Side Chains at the Interface of a Minibinder and a DIM6/NTAB Protein

The target was a Burkholderiaceae protein of the DIM6/NTAB family, typically associated with flavoprotein oxygenases. Its site ran from the N-terminal helices to a patch of strands and loops.

Target sequence: MDAIELEEARELVHNLMMPSSEVKRNYHNAMAALAGAVSVVTTMDDGRATGFAATAVCSVTDEPPTLLVCVNHAASVYAAFSRAEKLCVNTLSSDQVQVAKLFGGKTPQAERFAAGRWSTLSTGSPVLVEAAVAFDCSVKNRVSVGTHDVILCNVEYVSRLNNPTGLVYFGRSYHGVG

Starting binder, 76 residues: MTALEQKAASNPGVRQLMQRINELRQEAYDGYQALENGSDGDALTAKEYAPYDALYDEADRVYEELIELVYEVLNQ

Computed backbone of the complex, before any changes:
């Protein structure tokens, strides 16, 4: 009977323990290492300001200027964003960690908007004045994927600070850059 | 499954550690889901994740124990 090495035992254990269902659990943990810029996505729904915190924002193309945002079906804001025809993506500055936490939790909407200063640009969506960048958008279409919608947005107006700083989420923590 | 994999998997201690790893990982996953349910963001903090990250870290420790046990079982 042949002896095995420790490295062979490790590979054998890997093969025994990696059924396809484990990918889902590993995926969730691994996403903490995917560094992402932090934004607050906002809209007006029946005259009420509504928003949530997001790292799932991505540029798609610049002809025409298009970005995407992902919204969880289980989020308290989902109904508002499923109806929204306009929204603003407010990319946060490094000193806006408190805004990110308020919009990313369970805090009532009125309390969220009491933090920071808010205006509007072209769509009527709330715009965070001190955000590094604001992308004021109209919704183009939506694609439902599992537990989320991917919302494709045409960018109608951009507002940005001179020499902006950024806020990044990595390793389950917020990090200022710039 | 190879003959060595079959021999390892037939050991009751190996099966117990495999089951423990799966249970810890499932408990951590369920905790992450419960924590994030109803939250309006995808970027909660380390303090909020800590109990569930600890379960996942324990599973990693048991995984190393499993490697040692398989090594011992297959070299007897």
């Amino acid at each position: 009977m042949d002896a095995i090495e420790l490295e062979e035992a490790r590979e054998l254990v890997h093969n025994l323990m990696m059924p396809s269902s484990e990918v889902k659990r590993n995926y969730h943990n691994a996403m903490a290492a995917l560094a992402g810029a932090v934004s607050v996505v906002t809209t007006m729904d029946d005259g009420r300001a509504t928003g949530f915190a997001a790292t799932a924002v991505c540029s798609v193309t610049d002809e025409p200027p298009t970005l995407l945002v992902c919204v969880n079906h289980a989020a308290s804001v989902y109904a508002a964003f499923s109806r929204a025809e306009k929204l603003c993506v407010n990319t946060l500055s490094s000193d806006q960690v408190q805004v990110a936490k308020l919009f990313g939790g369970k805090t009532p909407q009125a309390e969220r908007f009491a933090a920071g200063r808010w205006s509007t640009l072209s769509t009527g969506s709330p715009v965070l004045v001190e955000a590094a960048v604001a992308f004021d958008c109209s919704v183009k279409n939506r694609v439902s994927v599992g537990t989320h919608d991917v919302i494709l947005c045409n960018v109608e107006y951009v507002s940005r600070l001179n020499n902006p700083t950024g806020l990044v989420y990595f390793g389950r923590s917020y990090h200022g850059v710039g | 499954m190879t003959a060595l994999e079959q021999k390892a998997a037939s050991n009751p201690g190996v099966r117990q550690l495999m089951q423990r790893i799966n249970e810890l990982r499932q408990e951590a996953y369920d905790g992450y889901q419960a924590l994030e349910n109803g939250s309006d963001g995808d970027a909660l903090t380390a303090k909020e994740y800590a109990p569930y990250d600890a379960l996942y870290d324990e599973a990693d420790r048991v995984y190393e124990e499993l490697i040692e046990l398989v090594y011992e079982v297959l070299n007897q």

The binder had three helices, with a loop between the second and third facing that patch. All structures and binding effects here were computed, and only experiments could confirm them. Substitutions always refer to the binder, and each variant was compared with the parent sequence, the best design up to that point.

E5W/M18D/D53S left predicted binding about the same. W5 still lay against target L12 and L16 but lacked the hydrogen bond to N15. D18 only grazed target M17, and S53 gave up the salt bridge to target R172. New contacts elsewhere may have compensated, and the parent sequence stayed.

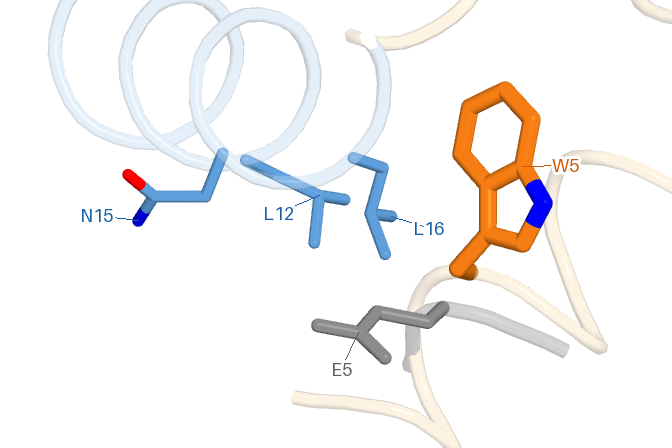
E5W beside target L12, N15 and L16, with the old side chain gray, the new one orange and target residues blue. These views use one predicted model apiece and draw its polar contacts as dashes; the text goes by what most predictions agree on, which may be fewer bonds.

N37D was a poorer predicted binder. The asparagine had only brushed target A74, and the aspartate held no lasting contact. Binder Q26 and Y29 also lost target R25, though D60 gained a salt bridge to it. The contacts did not clearly explain the loss.

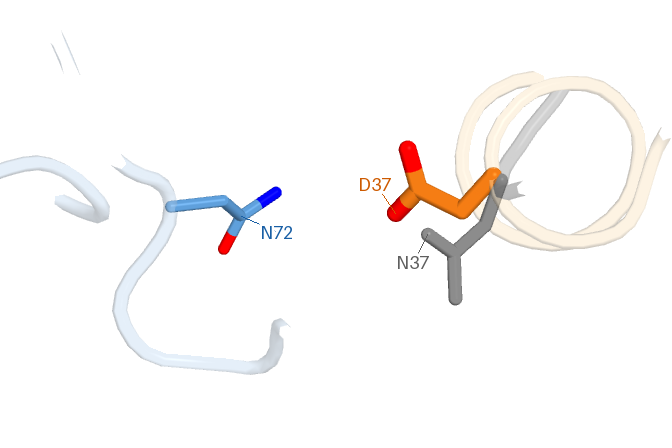
N37D near target N72, with the old binder laid onto the new pose.

L4P/D40T/Y49Q gave a predicted loss, and the complex could not be modelled reliably. In the parent sequence, loop residue D40 hydrogen-bonded to target S76 and formed a salt bridge with R112, while its backbone bonded to A53, G104 and G105. Threonine lacks that charge, but a proline in the first helix or the removal of Y49 from target R172 could also have mattered.

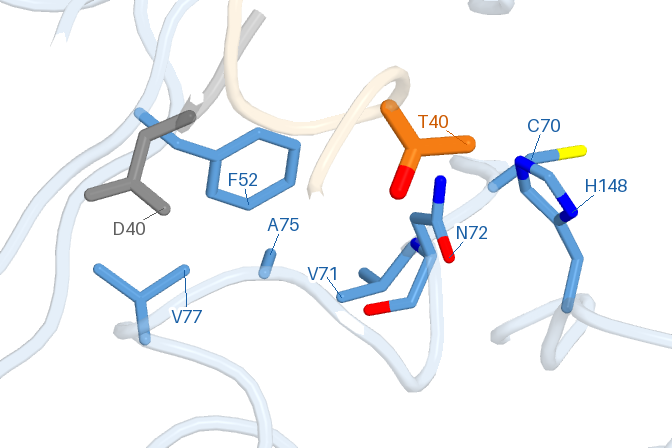
D40T among target F52, N72 and V77, with the variant laid onto the earlier design's pose.

For D40L alone, the predicted effect was negative. Leucine rested against target A53 and A54, and the whole polar network at this position disappeared. This suggested that the site needed the carboxylate, for which hydrophobic contact was a poor replacement.

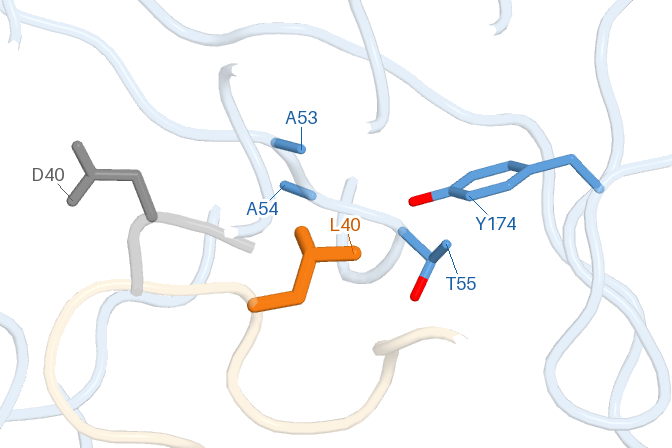
D40L near target A53, A54 and T55, with the old binder laid onto the new pose.

E5M/D40Y/V70I produced a large predicted loss, with no trustworthy placement of the binder. Losing the aspartate again was a plausible cause, although the hydrogen bond from binder E5 to target N15 and the fit of V70 against target A9 and V13 were also at stake.

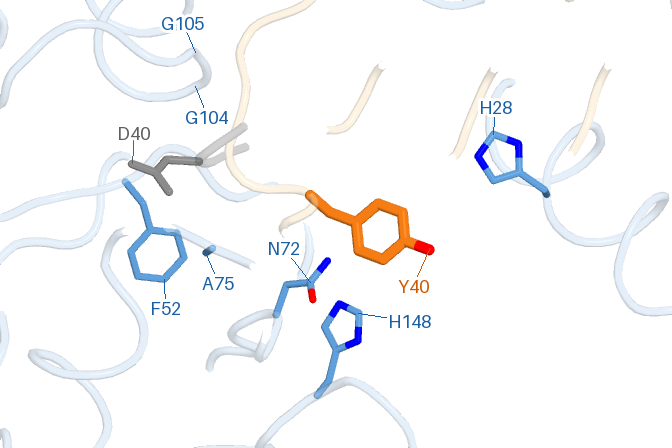
D40Y among target F52, N72 and G104, with the variant laid onto the earlier design's pose.

L4Y/D40H/N75V was a poorer predicted binder, and its position on the target was uncertain. Histidine could not supply a negative charge for target R112, and valine lacked the amide with which N75 had bonded to the backbone of target I4. Their effects could not be separated from that of L4Y.

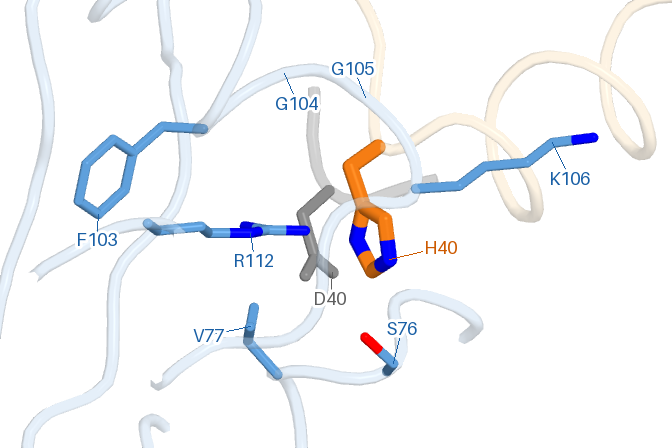
D40H beside target S76, G105 and R112.

Q33R/A43L/Y63E brought a predicted gain and became the parent sequence. In the loop, A43 had touched target Y169 and Y174. Leucine reached A53 and T55 as well as Y169, and kept the backbone hydrogen bond to Y174. R33 only skimmed target T147, while E63 gave up the tyrosine's close contact with target V13 and M17. Better filling of the space around position 43 was a likely explanation, though no variant isolated A43L.

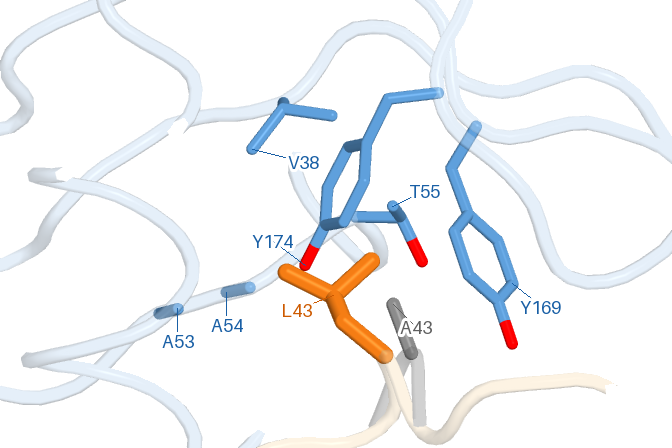
A43L among target A53, T55, Y169 and Y174.

A46V made little predicted difference and was not kept. Valine preserved the backbone hydrogen bond to target R172 and added side-chain contact with it. Either small residue seemed acceptable at the start of the third helix.

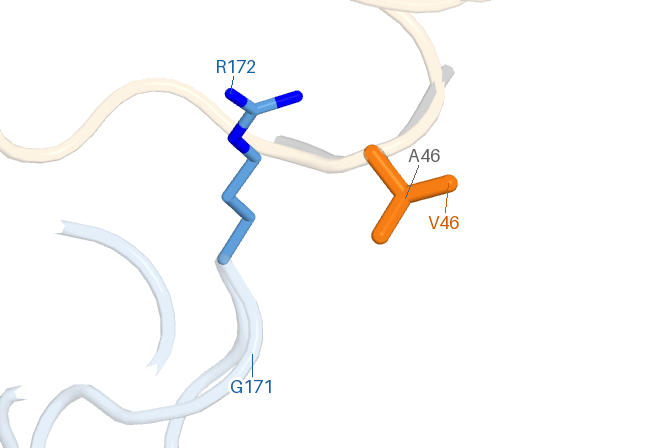
A46V beside target G171 and R172.

With L43W, the predicted effect was negative. Tryptophan covered more of the target than leucine, adding V38, A54 and Y174, but binder E36 and N37 lost their hydrogen bonds to target H28 and N72. The bulky ring may have fitted only by displacing the neighbouring binder segment.

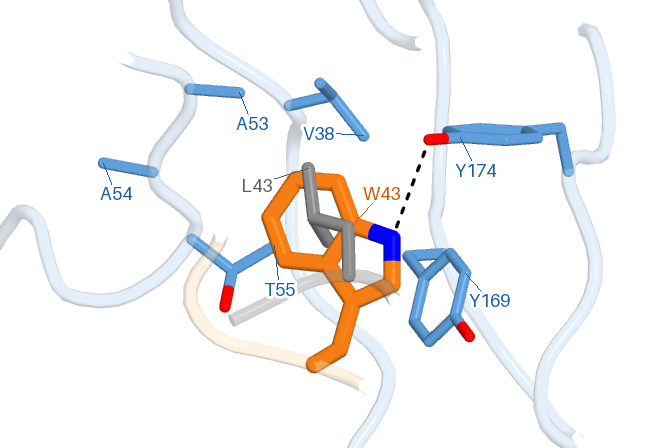
L43W among target V38, A54, Y169 and Y174.

Y32N was about as good a predicted binder as the parent sequence, which was retained. Asparagine lay against target H28 as tyrosine had, so an aromatic ring appeared unnecessary there.

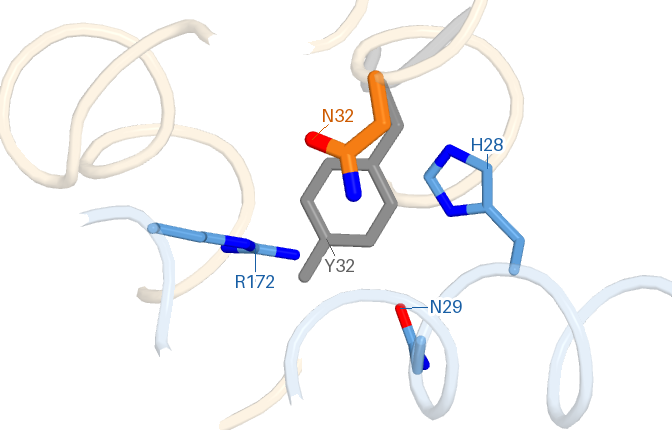
Y32N near target H28, N29 and R172.

D42Y/L43F/Y56F resulted in a predicted loss. Y42 made only glancing contacts, as the aspartate had in this parent sequence. F43 met target Y174 but lost leucine's contacts with A53, T55 and Y169, and binder A46 lost its backbone bond to target R172. F56 gained contact with target R25, but the adjacent rings may have unseated the loop.

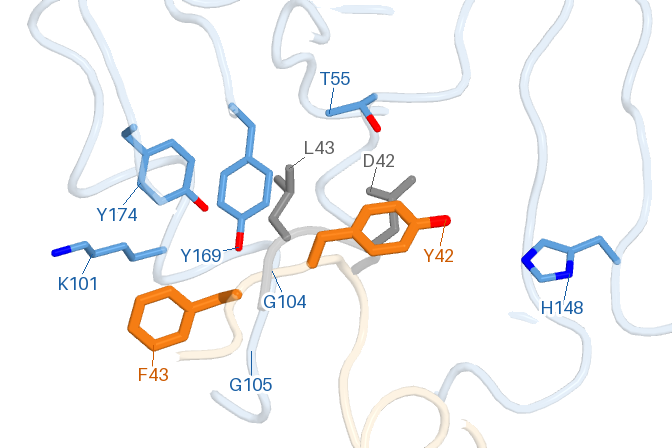
L43F and D42Y near target T55, H148, Y169 and Y174.

M18I/D40E/L43P was a far poorer predicted binder, with no dependable model of the complex. Glutamate kept the charge at position 40 but lengthened the side chain, proline constrained the loop backbone, and isoleucine replaced a methionine lying against target L16 and M17. Any of these could have contributed.

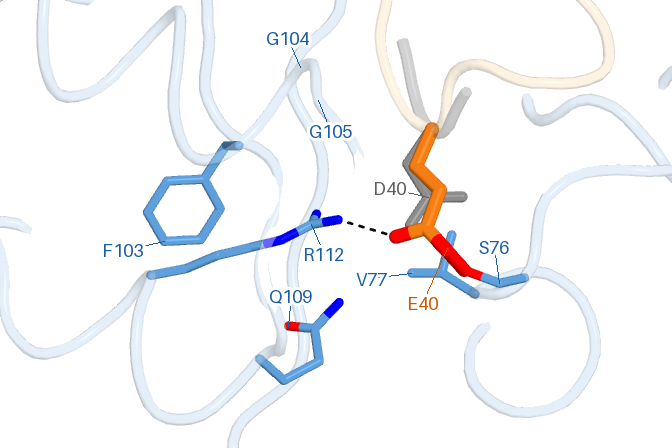
D40E beside target S76, Q109 and R112.

L35I gave a predicted gain and was carried forward. Neither side chain had a lasting contact with the target, but binder D40 regained a backbone hydrogen bond to target A53. The effect was presumably indirect, perhaps through how the end of the second helix presented the loop.

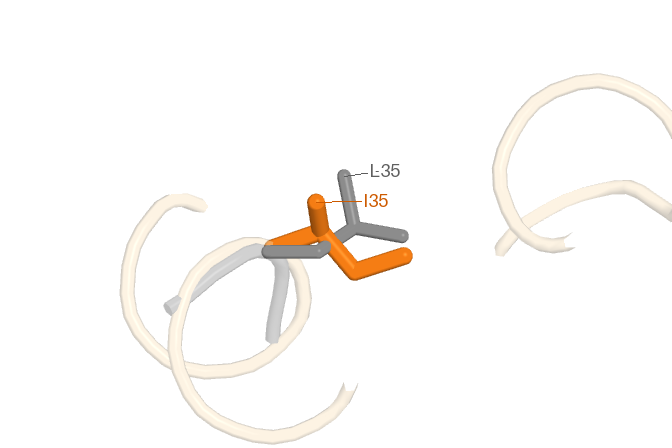
L35I, with no target residue close enough to be drawn.

The predicted effect of L44I/K47E/L55I was positive, and it became the parent sequence. I44 kept the backbone hydrogen bond to target Y169, while positions 47 and 55 stayed clear of the target. Binder D42 recovered its contact with target A54 and its hydrogen bonds to T55, although D53 lost its salt bridge to target R172. The loop may have been better seated, but no single substitution could be credited.

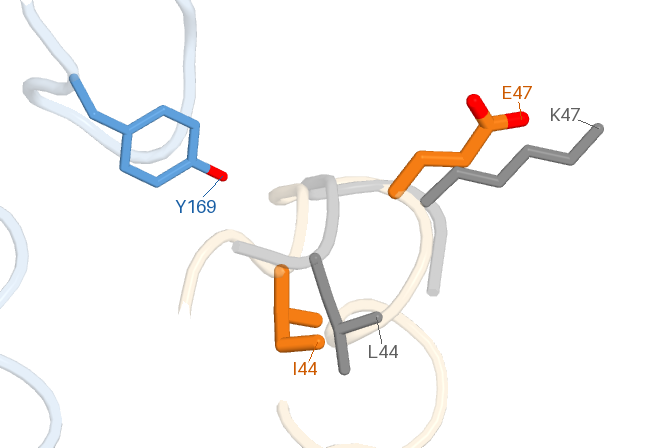
L44I and K47E, shown with target Y169.

M18I/D42Y/L43F led to a predicted loss. I18 kept methionine's contacts with target L16 and M17. F43 covered much the same surface as leucine but lacked its backbone bond to target Y169. Y42 traded hydrogen bonds with target T55 and A56 for one with H148, and binder N37 let go of target N72. The damage therefore probably lay around the loop.

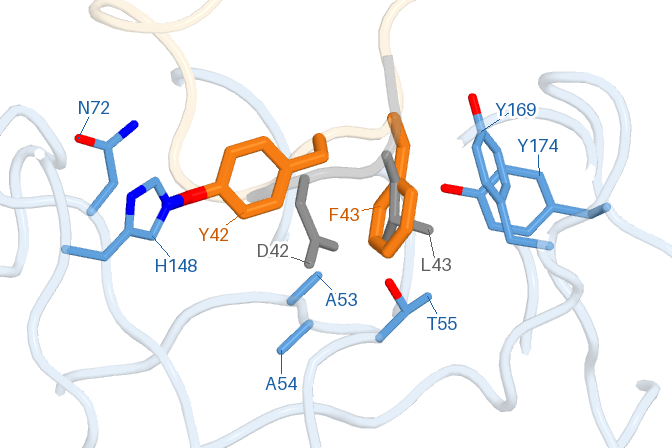
L43F and D42Y among target A54, T55, H148 and Y169.

E5A/D40Q/N75L was a poorer predicted binder. Neutral Q40 merely brushed target A53, without the bonds to S76, G104, G105 or R112. A5 and L75 kept some nonpolar contact but lost hydrogen bonds to target N15 and I4, respectively. The result was consistent with D40L, though all three substitutions could have played a part.

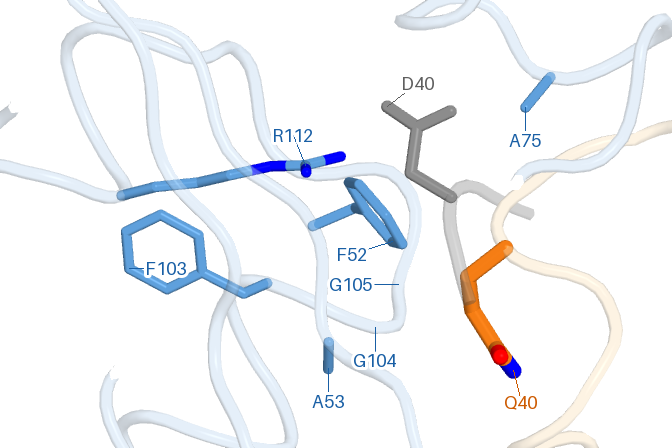
D40Q near target A53, G104, G105 and R112.

L43R also came out as a predicted loss. Arginine hydrogen-bonded to target T55 and the backbone of M31 and L34, but gave up leucine's contacts with V38, A53 and Y174. The new bonds probably did not repay the cost of placing a charge among largely nonpolar residues.

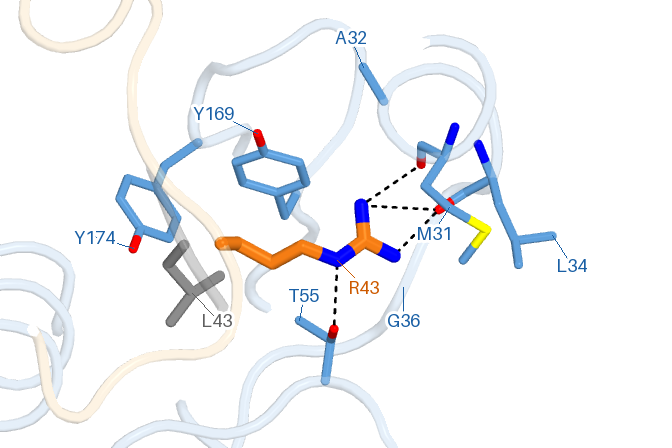
L43R among target M31, L34, T55 and Y169.

For D42Y/E63Y/Y71F, the predicted effect was negative. Y63 restored contact with target V13 and M17, and F71 added target I4 and A9. Y42, however, left target A54, T55 and A56 for G104, and binder L43 lost touch with target A53. Extra contact along the helix apparently did not make up for a disturbed loop.

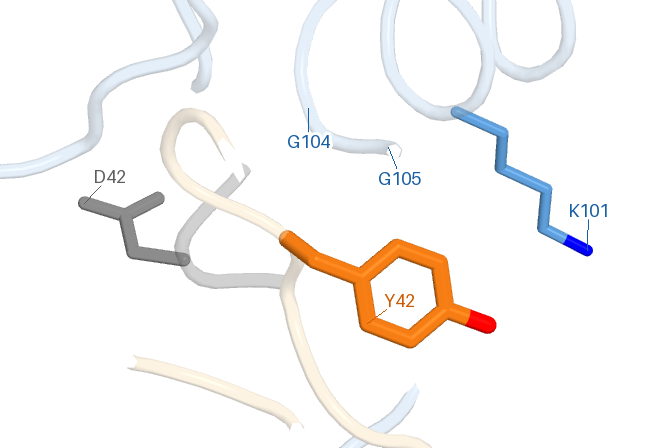
D42Y near target K101, G104 and G105, with the old binder laid onto the new pose.

The best design overall carried Q33R/L35I/A43L/L44I/K47E/L55I/Y63E. It was a far better predicted binder than the starting sequence, and its interface was modelled with confidence.

Final binder: MTALEQKAASNPGVRQLMQRINELRQEAYDGYRAIENGSDGDLITAEEYAPYDAIYDEADRVEEELIELVYEVLNQ

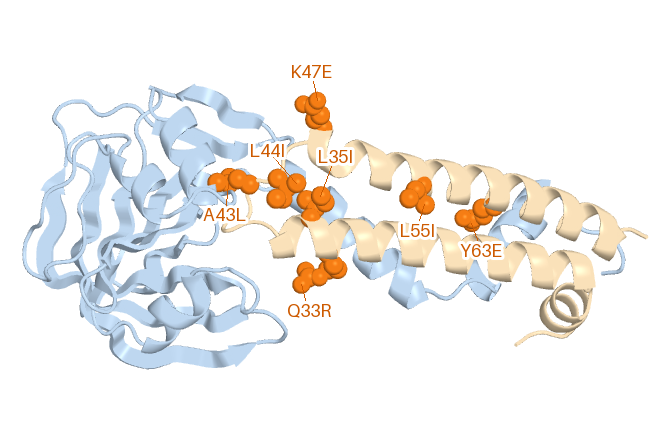
The final complex, with the target pale blue, the binder pale orange and side chains that differ from the start as orange spheres.

The predictions favored a binder anchored through its loop. Position 40 called for aspartate, facing target S76 and R112, and every variant that replaced it was a poorer predicted binder. Position 43 suited leucine, a medium-sized hydrophobic side chain, against target V38, A53, T55, Y169 and Y174. Aspartate at 42 hydrogen-bonded to target T55 and A56, and the backbone at 44 bonded to target Y169. Asparagine at 37, bonded to target N72 in the final model, was preferred to aspartate.

Along the helices, binder M18, I21, L66, I67, V70, Y71 and L74 covered the target's N-terminal region, and binder R25, D60 and E64 formed salt bridges with target E22, R25 and R10, respectively, though the individual value of these contacts was not established. Positions 32 and 46 tolerated the substitutions tried, and isoleucine at 35 helped without a lasting target contact. The predictions argued against replacing D40, against tryptophan or arginine at 43 and, less certainly because they came only in combinations, against tyrosine at 42 and phenylalanine or proline at 43.